# Shaping a nanobody against a Mycobacteroides abscessus phage protein

The nanobody covers a largely helical surface, edged by loops and strands, on a bacteriophage protein from Mycobacteroides abscessus. All structures and effects here are computed, not measured: each outcome comes from comparing predicted interfaces.

Target: MRIAVLSRLAGEVAISEVPVPTELAKGERHSNTAPQYVLDGAQFWYHTRDPKKGFVWKTTTNPNELIYWCIDDVARGLAWRWTQQAATYKTMPPAMAQRTLWAPYWQLLMNALDTKWGAITGRNIRGLL

Starting nanobody: EVQLVESGGGLVQPGGSLRLSCTASGMTFSDHSMGWYRQAPGNQRELAATITDDGRIFYADSVKGRFTISRDKNTVYLQMNSLKPEDTAVYYCHLFFFDSSNYPLEYWGQGTQVTVSS

A model of the two together, with the target as the first chain:
Amino acid sequence: MRIAVLSRLAGEVAISEVPVPTELAKGERHSNTAPQYVLDGAQFWYHTRDPKKGFVWKTTTNPNELIYWCIDDVARGLAWRWTQQAATYKTMPPAMAQRTLWAPYWQLLMNALDTKWGAITGRNIRGLL
Amino acid sequence: EVQLVESGGGLVQPGGSLRLSCTASGMTFSDHSMGWYRQAPGNQRELAATITDDGRIFYADSVKGRFTISRDKNTVYLQMNSLKPEDTAVYYCHLFFFDSSNYPLEYWGQGTQVTVSS
């Protein structure tokens, strides 16, 4: 449901065009190419890319925080595909599109689902760009 | 791990030519651009030239007509002709791509000095 709304907002980019986080069975070897999560009782683990540190593990006992992490990964991917569809995309270097199209689209998508997520995204963009 | 290996650069007289090259290795990517940014002392780093994997090319106005960027797979070349003292800068190879973990990433070379002086 939430992902379907993002797909509609993001210029109708299909979910199949972006990697979606997948469950990794406890004890299985993780990937360094796509986000994965582990459900370990009340403890949730998430393996995803940190923009400065590469792929990292993080953990929470709050299922809404895990959901946020998963949706944030999807939103970033949708935002980039949406950026590539923008009329001005081909007129600028991709690094400029990242700053002027992708980052605003990412925040817009997160904010549409939860204004707190939009605020967090705004802070993350400032630390990234 | 991504590595950028740069070559070229050096000292040349005004009107001269230099050719820079840069090879990216350590990963497979499908959506990427490579190019060159330059930074003169006391200035911000600025785009000189970039080329995308689908063949789009972007030049700074200050180098247009004098510089030519080209690419062969993961190697990018910058042919610099009619060099001027104003072209004196450290030239950094730049790689941009969107990785499969849904993050745009940038990588920078170590930089190579280009000096245009009589």

Numbering runs sequentially along each chain, with no antibody scheme. Substitutions are always in the binder, and each mutant is built on and compared with the parent, the best design so far.

## The CDR2 and CDR3 contacts

Q: What do Arg56Tyr, Phe98Pro, Asp99Ser and Leu105Tyr do together?

A: They are expected to hurt badly. Tyr56 adds a hydrogen bond to the backbone of target Lys90, and Tyr105 trades target Arg49 for Gln98 and Leu128. But Ser99 cannot keep the salt bridge to target Arg49, Pro98 loses target Gly77, and the pose shifts. Losing a charge pair and constraining the CDR3 backbone may both contribute.

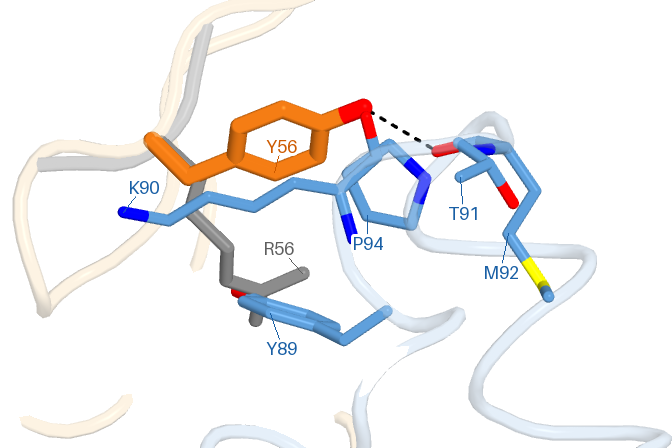
Arg56Tyr near target Lys90, with the old binder laid onto the new pose; the old side chain is gray, the new one orange and target residues blue. Here and below, any dashes link polar atoms that lie close in one sampled model; some don't hold up in repeat predictions, and the text doesn't count them.

Q: How does a mutant with Phe58Val, Phe96Tyr and Ser101Arg fare?

A: It is expected to hurt severely, and the model cannot place it reliably. In the parent, Phe58 covers target residues 91 to 93, Phe96 lies against target Trp80 and Pro94, and Ser101 hydrogen-bonds to target Arg49. Arg101 might repel that arginine, but no single cause can be assigned.

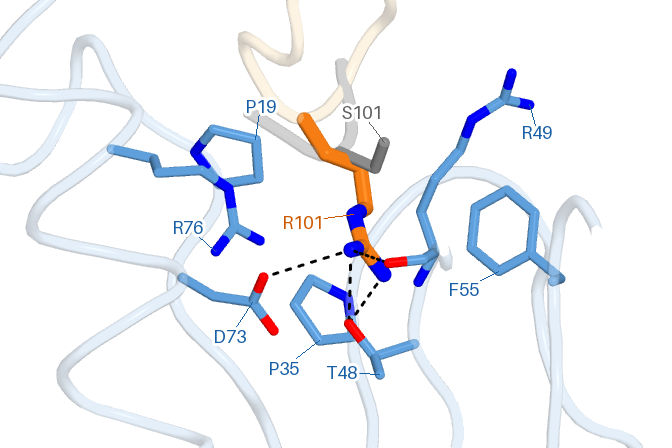
Ser101Arg with target Arg49, Phe55 and Arg76.

Q: What about Phe58Tyr, Asp99Ser, Ser100Thr and Tyr103Gly?

A: This set is expected to hurt. Tyr58 gains hydrogen bonds to the target backbone, and Thr100 reaches target Pro19. However, Ser99 reduces a salt bridge to a hydrogen bond, and Gly103 removes a ring that lay against target Arg49, Pro51, Arg76 and Leu128. Those losses probably outweigh the gains.

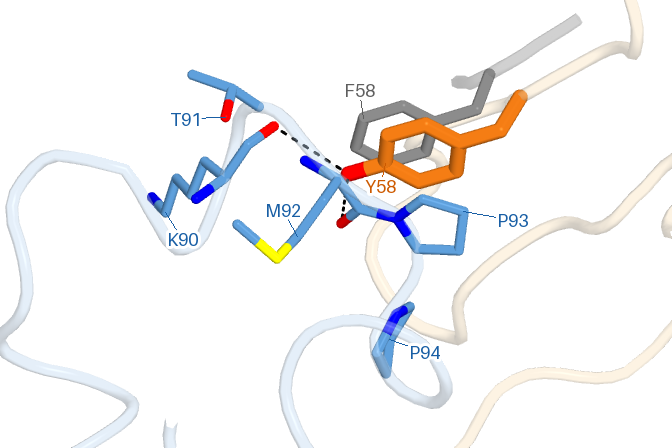
Phe58Tyr beside target Lys90, Met92 and Pro93.

Q: What does Phe96Trp do alone?

A: It is expected to help. This CDR3 residue still rests on target Trp80, Pro94 and Ala95, and now hydrogen-bonds to target Gln98. The indole offers a broader face and an NH donor, which plausibly suit a nonpolar patch with a polar edge. Binder Asp31 also gains hydrogen bonds to target Trp80 and Gln84. This mutant becomes the parent.

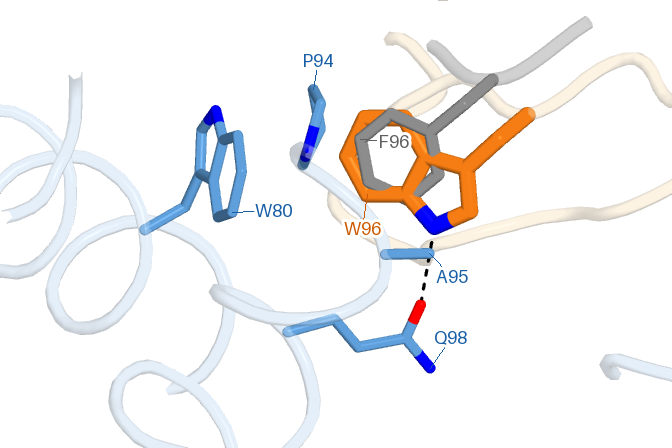
Phe96Trp among target Trp80, Pro94, Ala95 and Gln98.

## CDR1 and its neighbours

Q: What follows from Asp31Ser, Ser33Leu and Phe98Trp?

A: The trio is expected to hurt greatly. Ser31 gives up the hydrogen bonds to target Trp80 and Gln84. Leu33 still meets target Pro94, and Trp98, like the phenylalanine it replaces, meets target Trp80 and Trp102. The added bulk may fit poorly, but the contacts do not fully explain so large a drop.

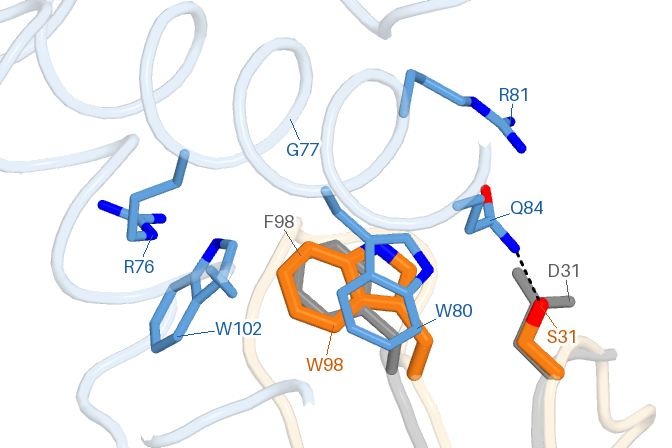
Phe98Trp and Asp31Ser near target Trp80, Gln84 and Trp102.

Q: How do Ser30Lys, Ser33Glu and Leu105Thr compare with the parent?

A: Together they are expected to help, and all three are carried forward. Glu33 keeps contact with target Pro94 and adds a hydrogen bond to the backbone of target Ala95, as a longer side chain with an acceptor can. Position 30 stays clear of the target, and Thr105 only grazes target Arg49. Binder Tyr103 gains a hydrogen bond to target Arg76, while Ser100 and Ser101 each lose one. The credit belongs to the set.

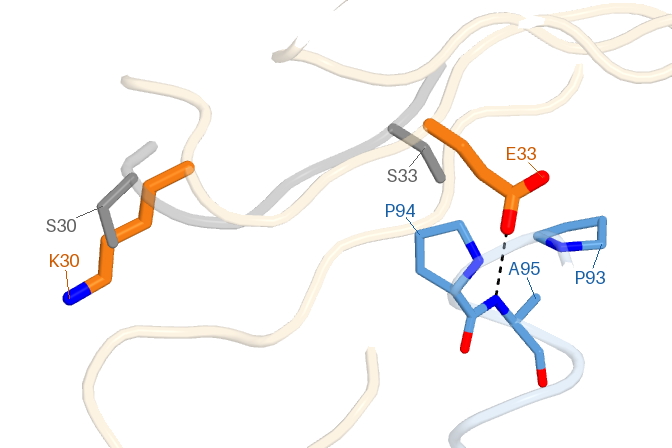
Ser33Glu and Ser30Lys, with target Pro93, Pro94 and Ala95.

Q: What is the effect of Ile57Arg?

A: It is expected to make little difference, so the parent stays. Neither side chain at this CDR2 position holds a contact with the target. Neighbouring Arg56 gains a hydrogen bond to the backbone of target Lys90, without evident benefit.

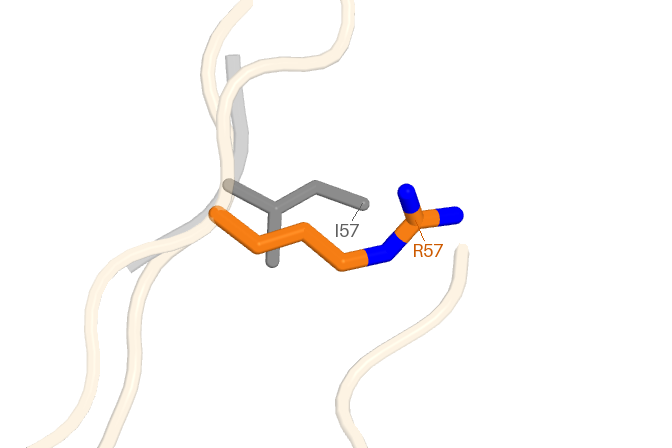
Ile57Arg, with no target residue close enough to draw.

Q: And His32Ala?

A: This is expected to be neutral, and it is not kept. Position 32 in CDR1 makes no lasting target contact before or after, so the ring appears dispensable.

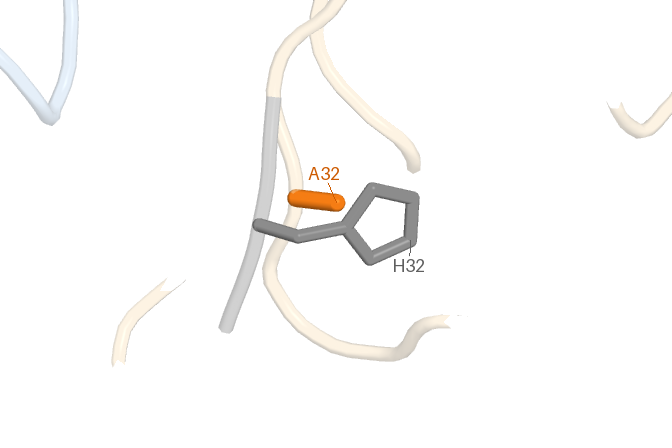
His32Ala, with no target residue within drawing range.

## Along the CDR3 loop

Q: What happens with Asp31Tyr, Trp96Glu, Phe98Ser and Asn102Gln?

A: They are expected to hurt heavily, leaving no trustworthy pose. The parent presses both Trp96 and Phe98 against target Trp80, and Asn102 against target Arg76 and Gly77. Replacing two aromatics with polar side chains probably strips the interface of its nonpolar core, though the other substitutions may contribute.

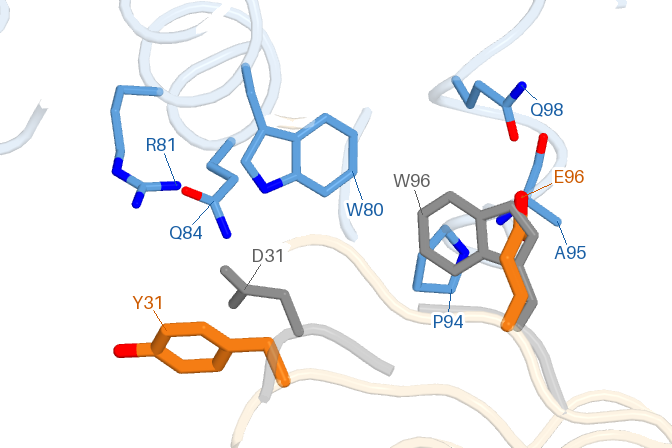
Trp96Glu and Asp31Tyr near target Trp80 and Gln84, with the mutant laid onto the parent's pose.

Q: Where do Phe98Ile, Ser101His, Asn102Asp and Tyr103Thr lead?

A: The combination is expected to hurt. His101 finds new neighbours around target Pro35, and Asp102 forms a salt bridge with target Arg81, but both lose their backbone hydrogen bonds to target Arg76. Ile98 loses target Trp102, and Thr103 no longer covers target Arg49, Pro51 or Leu128. New contacts apparently cannot make up for the missing rings and backbone bonds.

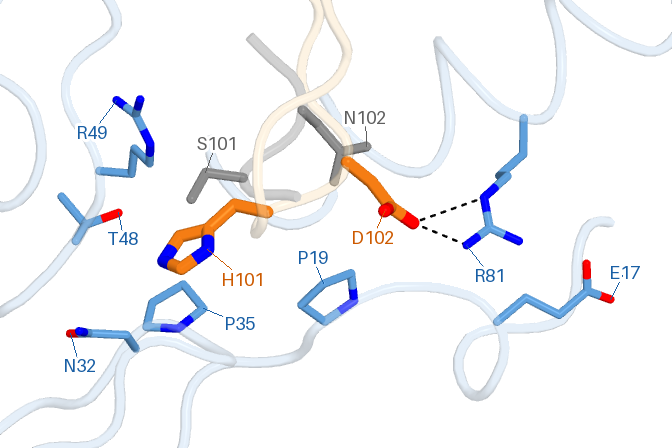
Ser101His and Asn102Asp with target Pro19, Pro35, Arg49 and Arg81.

Q: What does Phe97Tyr change?

A: It is expected to leave things about level, and the parent is retained. Although it lies between two contact residues, position 97 does not engage the target with either ring.

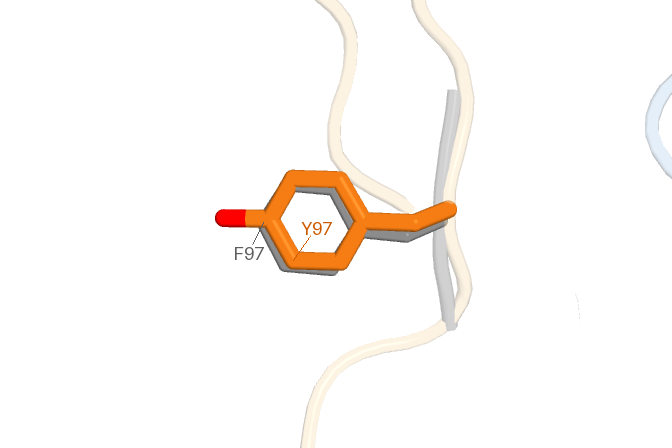
Phe97Tyr, with no target residue near enough to show.

Q: How about Asp31Ser, Ser101Tyr, Tyr103Gln and Pro104Lys?

A: These are expected to hurt sharply, and the model settles on no dependable pose. In the parent, Ser101 and Tyr103 hold target Arg49 and Arg76, while Pro104 sits against target Gln98 and Trp102. Losing the ring at 103 and the rigid proline could unsettle the loop, but neither is tested separately here.

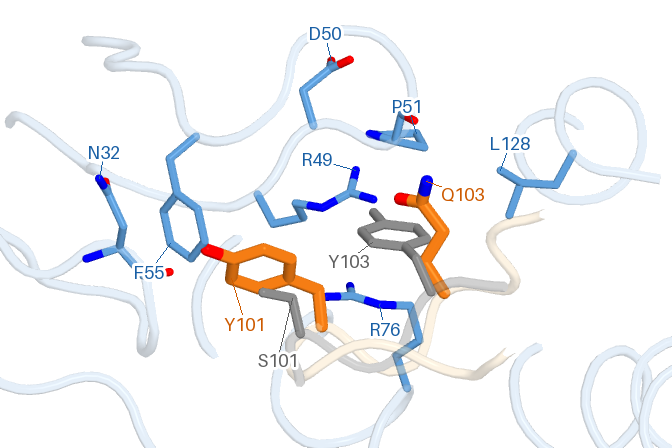
Ser101Tyr and Tyr103Gln near target Arg49, Pro51 and Arg76, with the mutant laid onto the parent's pose.

Q: What comes of Asp31Arg, Thr50Gln and Ser101Gly?

A: They are expected to hurt. Arg31 drops the hydrogen bond to target Gln84, and Gln50 only brushes target Pro93, where threonine made firm contact. Gly101 keeps its backbone bond to target Arg76 but loses target Arg49. Binder Glu33 also loses its bond to target Ala95, so several small losses may add up.

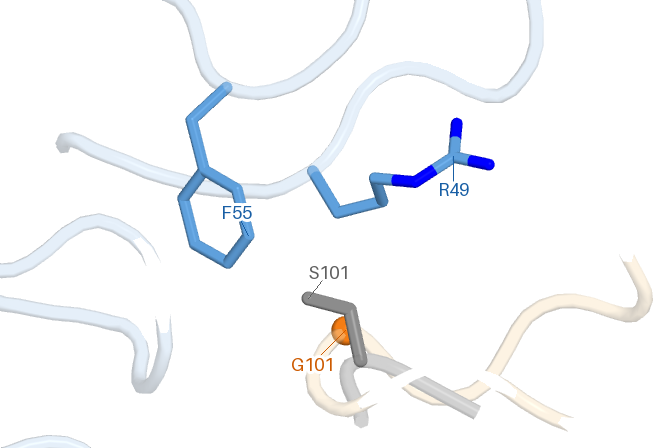
Ser101Gly beside target Arg49 and Phe55.

Q: What is the result of Thr50Ile, Asn102Asp and Tyr103Trp?

A: They are expected to make no real difference, and none is adopted. Ile50 still meets target Pro93. Asp102 pairs with target Arg81 while keeping the backbone bond to target Arg76. Trp103 retains tyrosine's neighbours and adds target Trp102 and Trp106, exchanging a hydrogen bond to target Arg76 for one to the backbone of target Arg49. Another large aromatic seems acceptable here, but extra contacts need not mean a gain.

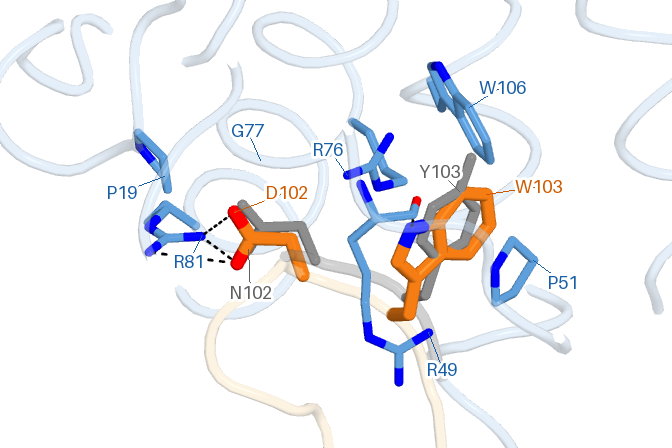
Tyr103Trp and Asn102Asp among target Arg49, Pro51, Arg76, Arg81 and Trp106.

## The target's proline loop and arginine pair

Q: What does Thr52Lys do by itself?

A: It is expected to hurt a great deal. This CDR2 residue still touches target Pro94, but binder Glu33 loses its hydrogen bond to target Ala95, and binder Thr50 loses target Pro93. A long, charged side chain probably fits poorly against the proline and disturbs its neighbours.

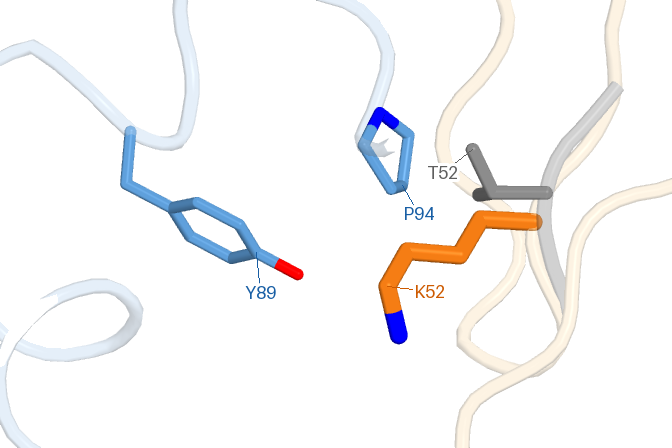
Thr52Lys beside target Tyr89 and Pro94.

Q: How do Asp31Lys, His32Ala, Thr52Val and Ile57Arg fare together?

A: They are expected to help, and this mutant becomes the parent. Val52 stays on target Pro94, with a methyl in place of threonine's hydroxyl, which should suit a nonpolar ring. Lys31 gives up the bond to target Gln84, so that bond is evidently not essential. Ala32 and Arg57 remain out of contact, and binder Arg56 again bonds to the backbone of target Lys90. His32Ala and Ile57Arg were each neutral alone, which suggests Val52, Lys31 or the combination as the source.

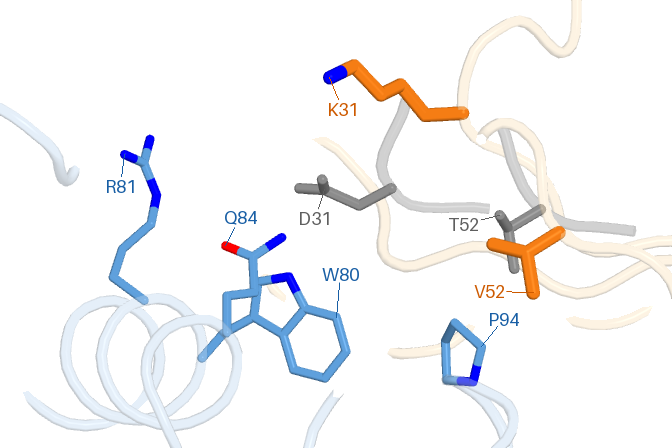
Thr52Val and Asp31Lys with target Trp80, Arg81, Gln84 and Pro94.

Q: What is the effect of Phe58Met?

A: It is expected to hurt. Methionine keeps target Met92 and Pro93 but loses Thr91. A flat, rigid ring probably covers this stretch of loop better than a flexible chain does.

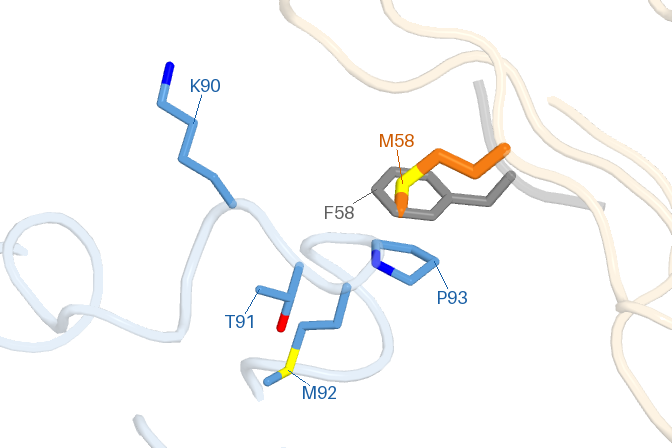
Phe58Met along target Thr91, Met92 and Pro93.

Q: And Tyr103Asn?

A: This substitution is expected to hurt severely. Asparagine still touches target Pro51 and hydrogen-bonds to target Arg76, but it no longer lies against target Arg49, Arg76 or Leu128. Binder Asn102 also loses its backbone bond to target Arg76. Since the hydrogen bond at 103 survives, the ring's broad surface is probably what matters.

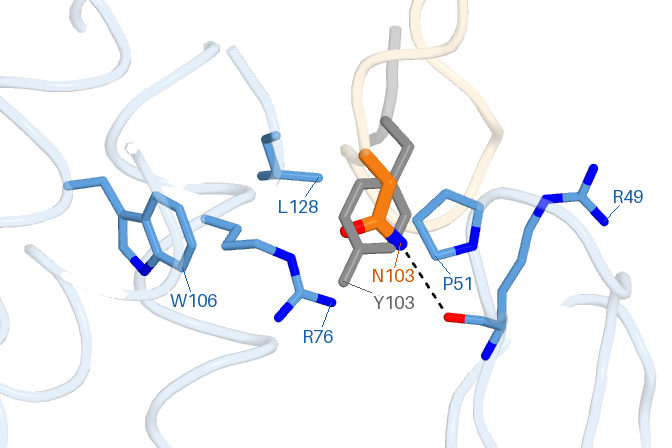
Tyr103Asn among target Arg49, Pro51, Arg76 and Leu128.

## The whole interface

The best design carries Ser30Lys, Asp31Lys, His32Ala, Ser33Glu, Thr52Val, Ile57Arg, Phe96Trp and Leu105Thr. Its interface is confidently predicted and is expected to be far better than the starting one.

Final nanobody: EVQLVESGGGLVQPGGSLRLSCTASGMTFKKAEMGWYRQAPGNQRELAATIVDDGRRFYADSVKGRFTISRDKNTVYLQMNSLKPEDTAVYYCHLWFFDSSNYPTEYWGQGTQVTVSS

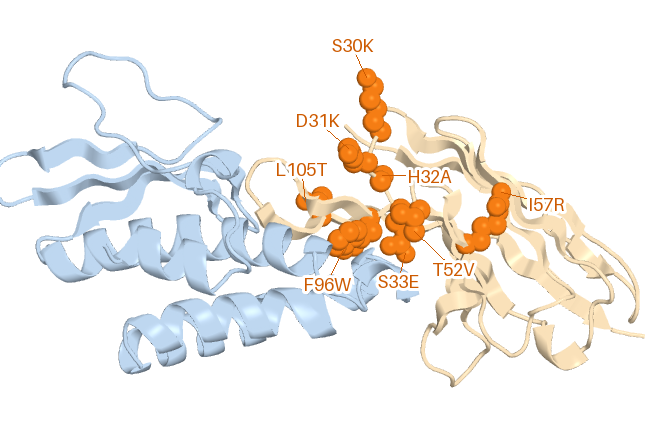
The final complex, with the target pale blue, the binder pale orange and side chains that differ from the start as orange spheres.

The predictions favor aromatics at three binder positions: tryptophan at 96 against target Trp80, Pro94 and Gln98; phenylalanine at 58 along target residues 91 to 93; and tyrosine, or perhaps tryptophan, at 103 against target Arg49, Pro51, Arg76 and Leu128. Beside the target's prolines, they favor a compact, uncharged residue such as valine at binder position 52.

With less certainty, because these positions changed only in groups, they favor Glu33 reaching the backbone of target Ala95, Phe98 on target Trp80 and Trp102, Asp99 paired with target Arg49, and Pro104 against target Trp102. Binder residues 101 and 102 appear best left with their backbone bonded to target Arg76. Positions 32, 57 and 97 tolerate the substitutions tried.

The predictions argue against lysine at 52, methionine at 58 and small or nonaromatic polar residues at 103, and more generally against giving up aromatic packing for scattered polar contacts.